The target is a CoA-binding domain-containing protein, possibly just one domain of it. The site is a patch of helices and neighbouring loops, and the binder is a 118-residue nanobody.

Target sequence: MERDSCTDDDIRKIYTLKNIAVVGMSKNPDKAAHYVPRYLIDNGFNVIPVNPTATEILGRKCYPTLLDVPDTVDIVDVFRPSDQVLQVIEESVKIKPKVIWLQEGIHNLEAEDVARKAGIPIVVFNRCMLAEHQRLF

Starting nanobody: EVQLQESGGGLVQAGGSLRLSCAASGSNFRRSVLGWYRQAPGKQREVVAVIVTEKTIDYVDSVKGRFTISRDNAKNTVYLQMNSLKPEDTAVYYCNVKDTARFSRQEWGKGTLVTVSS

This is the structural model for those sequences.
Amino acid sequence: MERDSCTDDDIRKIYTLKNIAVVGMSKNPDKAAHYVPRYLIDNGFNVIPVNPTATEILGRKCYPTLLDVPDTVDIVDVFRPSDQVLQVIEESVKIKPKVIWLQEGIHNLEAEDVARKAGIPIVVFNRCMLAEHQRLF
Amino acid sequence: EVQLQESGGGLVQAGGSLRLSCAASGSNFRRSVLGWYRQAPGKQREVVAVIVTEKTIDYVDSVKGRFTISRDNAKNTVYLQMNSLKPEDTAVYYCNVKDTARFSRQEWGKGTLVTVSS
Repeated sequence: MERDSCTDDDIRKIYTLKNIAVVGMSKNPDKAAHYVPRYLIDNGFNVIPVNPTATEILGRKCYPTLLDVPDTVDIVDVFRPSDQVLQVIEESVKIKPKVIWLQEGIHNLEAEDVARKAGIPIVVFNRCMLAEHQRLF
Repeated sequence: EVQLQESGGGLVQAGGSLRLSCAASGSNFRRSVLGWYRQAPGKQREVVAVIVTEKTIDYVDSVKGRFTISRDNAKNTVYLQMNSLKPEDTAVYYCNVKDTARFSRQEWGKGTLVTVSS
């Protein structure tokens, strides 16, 4: 699976941002979509769950879509299958985050191209925010 | 070459305690996501507890306040302290190690039986 071109310094700068909308966040402790955002919360990030099947996750209000999130969103962190990523990216570009981050195992060239053409400064893919944070900090 | 070796299971009276241990061999233990899972007869395996770091821990609701997961990175060992045991905790308990750098890499222990009598 192809890697993005981000340097370690690019990735470190991402972690200076605080507001993370997590698309596909899960209530299930067994899932990466649960324990990765839990790790981010415990490390001082403001995690905003986005999942149409839940109203609250980890004590935080969960929104059905990115467009329903009232807060400023710096990072859109995506836990959706690669074939569903395009729809998520099309919503993401409307809220103009600084970063779109596709989690481990997720890569969609069409969707990534849409994000870049819409002016999203940084697109990360096939990386885990937990793993990268542990590696760099 | 990596094996997971569980110990500490057995028969215990309701209200009692057990401490499970799982020793892992291999590199990268300290950056792994560790967990305890259980499977009662005729049921699917379910998550019991997951530990990422000393600060990032989660439990299934039915064990909160009774079970404590911990890790000792120097010994490559994950623990489950089980207090106030109930008959419904009877199951084969498995440890699990997931490599955060490689999402398809995980290892399971062989399981240890915990039987809680009333």

Every structure and binding effect here is computed, not measured. Numbering runs sequentially along each chain rather than following an antibody scheme.

The nanobody's CDR2 initially lies against target P29, Y35, R38 and Y39, while CDR3 reaches target D30, E104, L130 and A131. Each trial makes substitutions in the reference, the best design so far, and is compared with it.

## Trial 1

How would you describe the impact of R31N, K55Q and T100V on binding?

Prediction: Positive, most likely, and the variant becomes the reference. In CDR3, V100 packs on target L130 and A131 as threonine does, but replaces a hydroxyl with a methyl, which plausibly suits these nonpolar neighbours. N31 in CDR1 and Q55 in CDR2 only graze the target, like their predecessors. No single substitution can be credited.

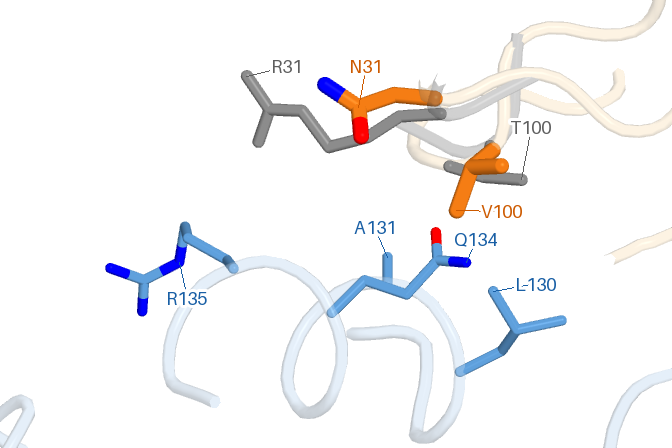
T100V and R31N near target L130, A131, Q134 and R135, with old side chains gray, new ones orange and target residues blue. Throughout, dashed lines are the polar contacts of just the one model drawn; the text goes by what most predictions agree on, which may be fewer bonds.

## Trial 2

Is the V50R, R102N variant a gain, a loss or neutral for binding?

Prediction: A large loss, with no reliable pose. In the reference, V50 of CDR2 rests on target P29, where a long, charged arginine may not fit. R102 of CDR3 only brushes target E104, but its replacement could also contribute.

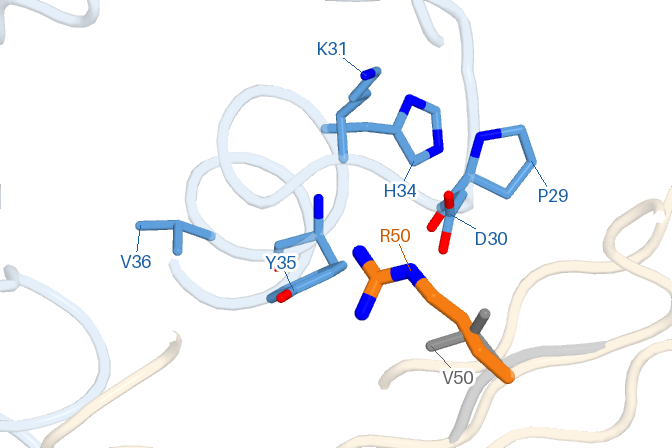
V50R near target P29, H34 and Y35, with the variant laid onto the reference pose.

## Trial 3

Might K98D with R102K be expected to bind better or more poorly?

Prediction: Much more poorly, and the binder's placement becomes uncertain. K98 in CDR3 forms a salt bridge with target D30, so aspartate would turn attraction into repulsion. That is the likelier cause, since R102K keeps its charge, but the two are not separated.

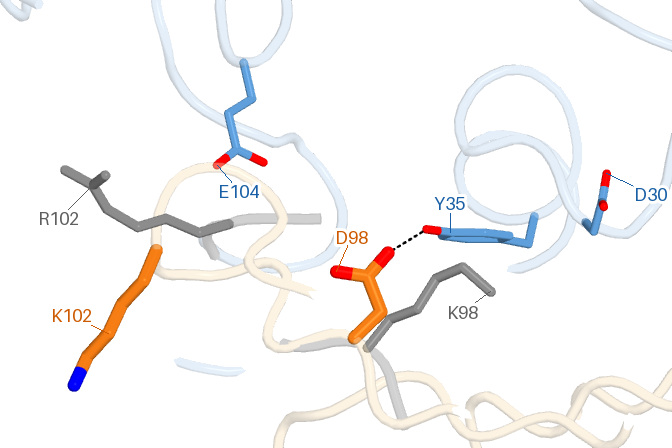
K98D and R102K with target D30, Y35 and E104.

## Trial 4

With T53Q and K98R, does the binder hold onto the target as well as before?

Prediction: No, far less well, and no dependable complex emerges. Arginine keeps the charge that K98 offers target D30, but has a bulkier tip. Glutamine lengthens T53, a CDR2 residue lying against target Y39. Either could upset a close fit.

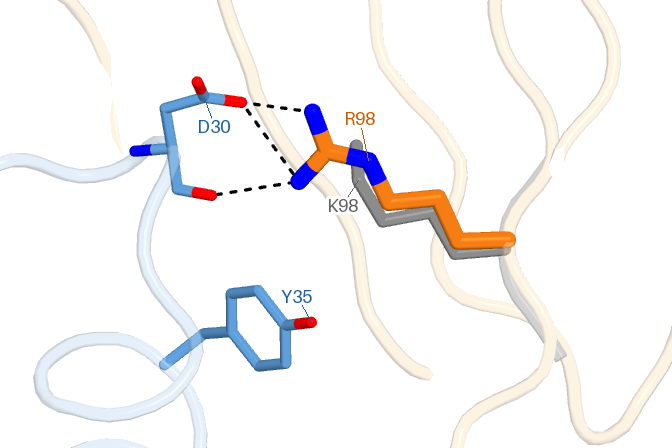
K98R beside target D30 and Y35.

## Trial 5

Can you tell me whether T56L and F103L make this a stronger or weaker binder?

Prediction: A much weaker one. In CDR2, L56 still packs on target R38 and Y39 but lacks the hydroxyl for threonine's hydrogen bond to D42. In CDR3, L103 keeps the backbone hydrogen bond to target E104, yet contacts Y35 instead of the A32 and C128 reached by phenylalanine. Binder V52 also loses target L130.

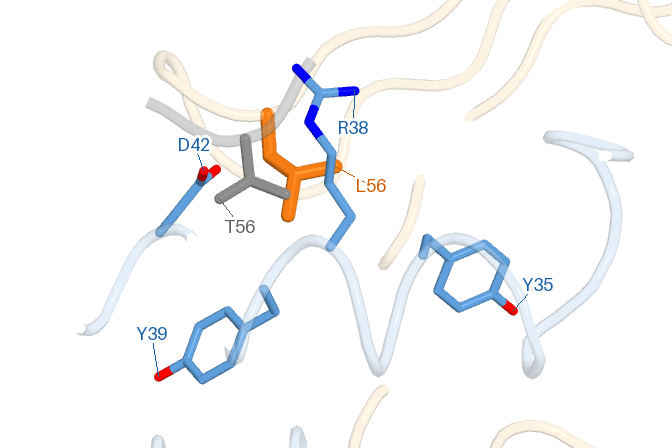
T56L among target Y35, R38, Y39 and D42.

## Trial 6

Does binding rise or fall after V33T and F103M?

Prediction: It falls sharply, leaving no trustworthy pose. V33 in CDR1 packs on target Y35, and threonine would bring a hydroxyl to that nonpolar contact. Methionine replaces the rigid ring lying on target A32 and C128 with a flexible chain. Both could weaken packing.

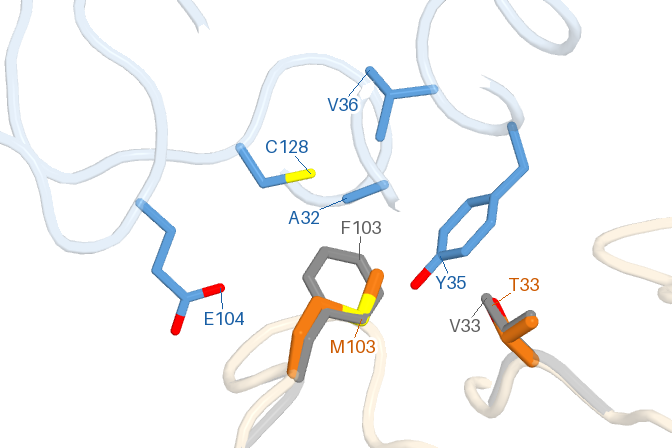
F103M and V33T near target A32, Y35, V36 and C128.

## Trial 7

What impact do V50L and V52I have on binding?

Prediction: Strongly negative, most likely. Each adds just one carbon, yet L50 only skims target P29, and I52 keeps target Y35 but loses L130. Binder T53 gains target Q134, while T56 slips off R38 and Y39, and D58 off P29. The extra bulk appears to displace CDR2.

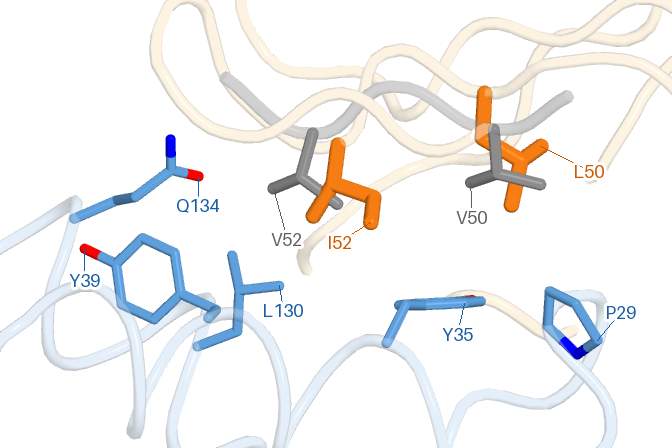
V52I and V50L with target P29, Y35, Y39 and L130.

## Trial 8

Would you label N31S with V100Q a gain, a loss or neutral?

Prediction: A loss. Serine, like asparagine, hardly meets target Q134. Q100 gives up valine's packing on target L130 and A131 for glancing contacts with E104, C128 and A131, suggesting that a long polar side chain suits this spot poorly.

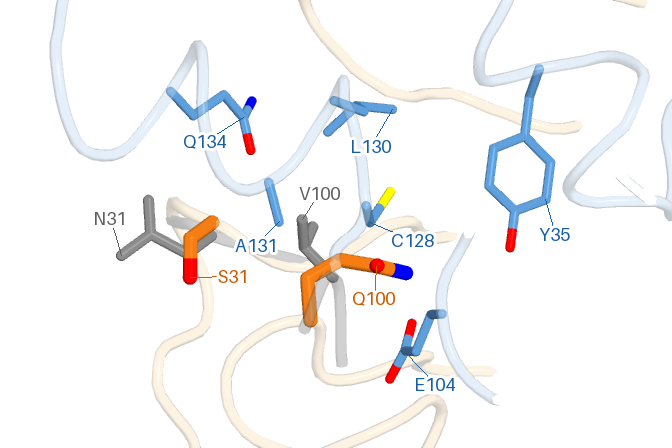
V100Q and N31S near target C128, L130, A131 and Q134.

## Trial 9

Might the Y59R, V100L variant bind the target more poorly, or better?

Prediction: Poorer binding is expected. Position 59 in CDR2 stays at the fringe of target P29. L100 keeps target L130 but loses A131. Leucine branches farther from the backbone than valine, so shape may matter here as well as hydrophobicity.

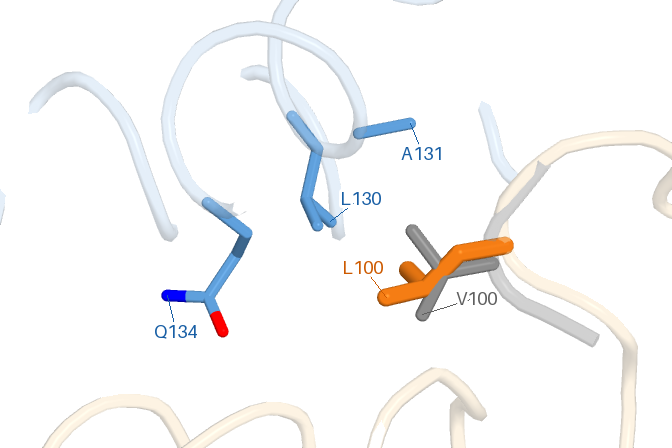
V100L beside target L130, A131 and Q134.

## Trial 10

Does the A101P, F103Y variant hold onto the target as well as the reference?

Prediction: Yes, and even better, so it is the new reference. In CDR3, P101 packs on target A131, which alanine only grazes. Y103 keeps the ring contacts with target A32 and C128 and adds packing on V36 and E104. It also hydrogen bonds to target Q103, plausibly through its new hydroxyl, though the backbone bond to E104 is absent.

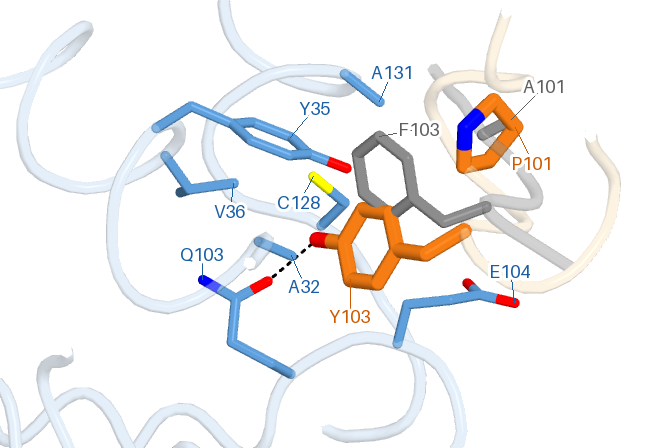
F103Y and A101P with target A32, V36, Q103, E104, C128 and A131.

## Trial 11

Do K98L and R102H make the nanobody a weaker or a stronger binder?

Prediction: A weaker binder, in a different pose. The salt bridge from K98 to target D30 and its packing on Y35 disappear. L98 instead lies on target P52, P64 and T65, and H102 on Q87. The move suggests that one or both basic residues help locate the binder.

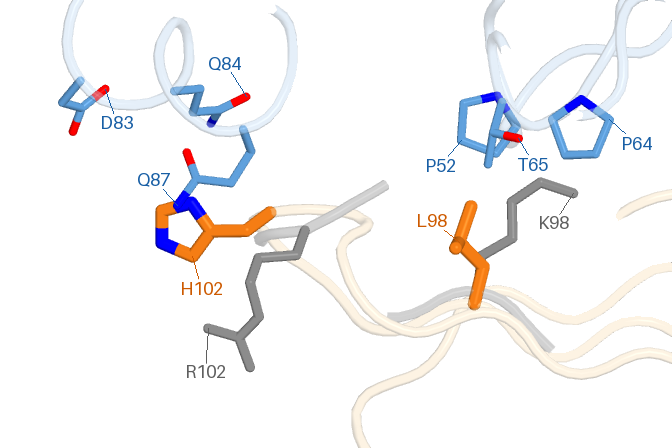
K98L and R102H near target P52, P64, T65 and Q87, with the old binder laid onto the new pose.

## Trial 12

Which way does binding move after V52I and Y59W?

Prediction: It falls. I52 adds target Y39 to valine's contacts with Y35 and L130, while W59 finds no steady partner. Binder T56 trades packing on target Y39 for D42, and target R38 loses both its hydrogen bond to the I57 backbone and its salt bridge to D58. Again, a larger residue at 52 accompanies a disturbed CDR2.

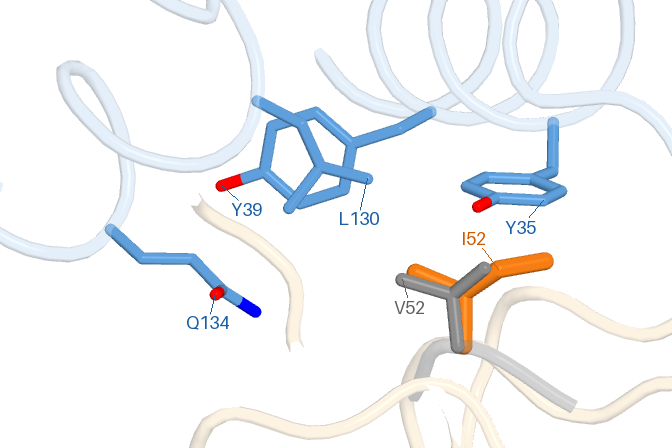
V52I with target Y35, Y39, L130 and Q134.

## Trial 13

How would you describe the effect of Q55K and P101A on binding?

Prediction: Positive, most likely, and both reversions carry forward. K55 only brushes target D42, as glutamine does, and A101 gives up proline's packing on A131. These contacts do not explain the gain. However, binder Y103 picks up target F79 and a backbone hydrogen bond to E104, perhaps because the loop is freer without proline.

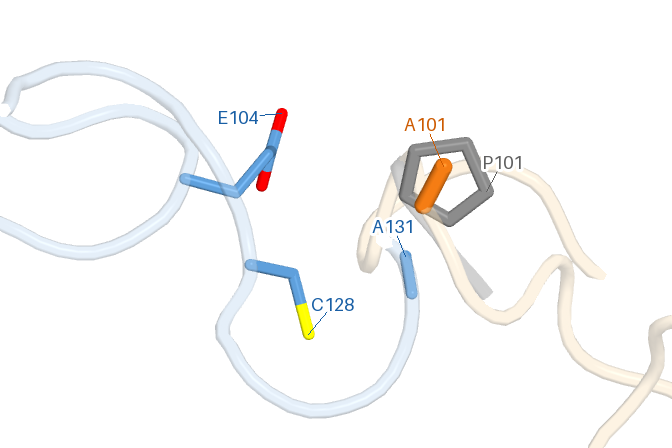
P101A near target E104, C128 and A131.

## Trial 14

Is D58I with V100I a gain, a loss or neutral for binding?

Prediction: A gain, and this becomes the reference. In CDR2, I58 gives up aspartate's hydrogen bond to target H34 and salt bridge to R38, but packs on P29, H34, Y35 and R38. Covering these rings and the arginine's stalk may outweigh the polar bonds. I100 keeps target L130 and A131 and reaches Q134. Binder K98 gains packing on target Y35, while Y103 loses F79. Either isoleucine could drive the improvement.

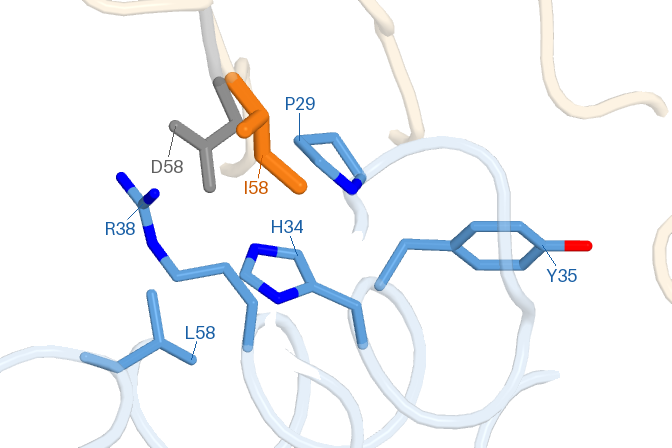
D58I among target P29, H34, Y35 and R38.

## Trial 15

Would V52R, R102Q and Y103M be expected to bind better or more poorly?

Prediction: Far more poorly, with no credible pose. In this reference, R102 forms a salt bridge with target E104 and hydrogen bonds to N126, and neutral glutamine cannot keep the bridge. R52 would put bulk and charge against target Y35 and L130. M103 lacks tyrosine's ring and hydroxyl. Any of these could be responsible.

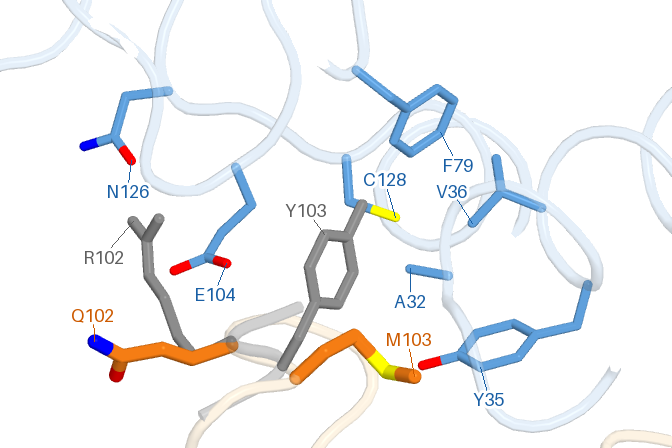
Y103M and R102Q near target A32, E104, N126 and C128, with the variant laid onto the reference pose.

## Trial 16

With I100F, A101E and Y103N, does the binder hold on as well as before?

Prediction: No, much less well, and its position is unresolved. Phenylalanine may crowd target L130 and A131, glutamate brings negative charge near target E104, and asparagine is probably too small to replace the ring on A32 and C128.

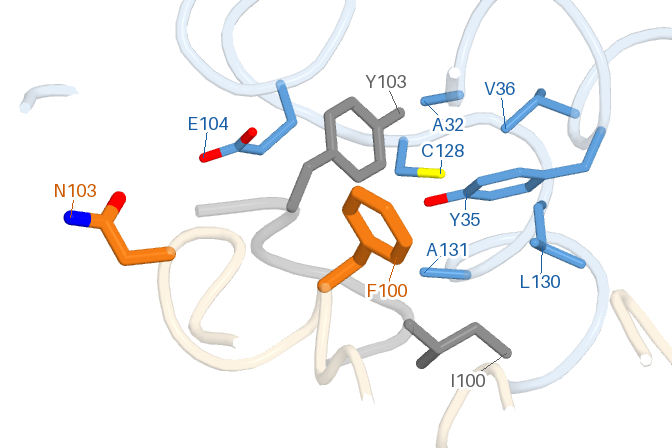
I100F and Y103N near target A32, C128, L130 and A131, with the variant laid onto the reference pose.

## The resulting design

The best design comes from trial 14 and carries R31N, D58I, T100I and F103Y. It is predicted to bind far better than the start, with a confidently modelled interface.

Final nanobody: EVQLQESGGGLVQAGGSLRLSCAASGSNFRNSVLGWYRQAPGKQREVVAVIVTEKTIIYVDSVKGRFTISRDNAKNTVYLQMNSLKPEDTAVYYCNVKDIARYSRQEWGKGTLVTVSS

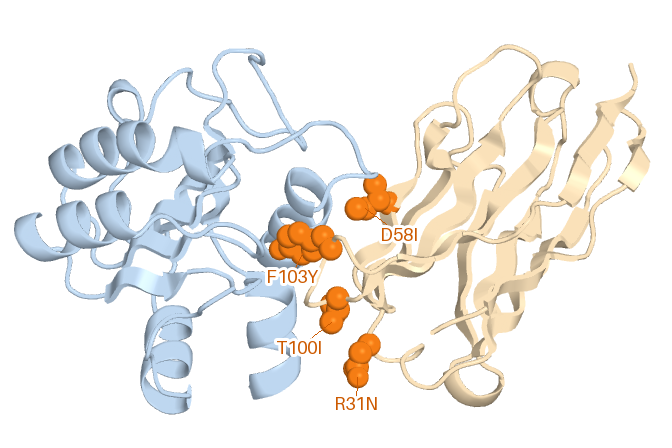
The final complex, with the target pale blue, the binder pale orange and side chains that differ from the start as orange spheres.

## What this target wants

Because substitutions come in groups, preferences at single positions are inferences. The predictions favor compact nonpolar side chains around target P29, Y35 and L130: valine at binder 33, 50 and 52, and isoleucine at 58. Binder 100 does best with valine or isoleucine against target L130 and A131. Binder 103 appears to need an aromatic ring on target A32 and C128, preferably tyrosine, which also bonds to Q103.

Polar contacts frame this packing. The favored design keeps binder K98 and the unvaried framework Y37 against target D30, R102 against target E104 and N126, and T56 bonded to target D42. Binder T53 rests on target Y39, and the I57 backbone bonds to target R38.

The predictions argue against enlarging binder 50 or 52, replacing K98 or R102 even with another basic residue, removing the ring at 103, or placing leucine, glutamine or phenylalanine at 100.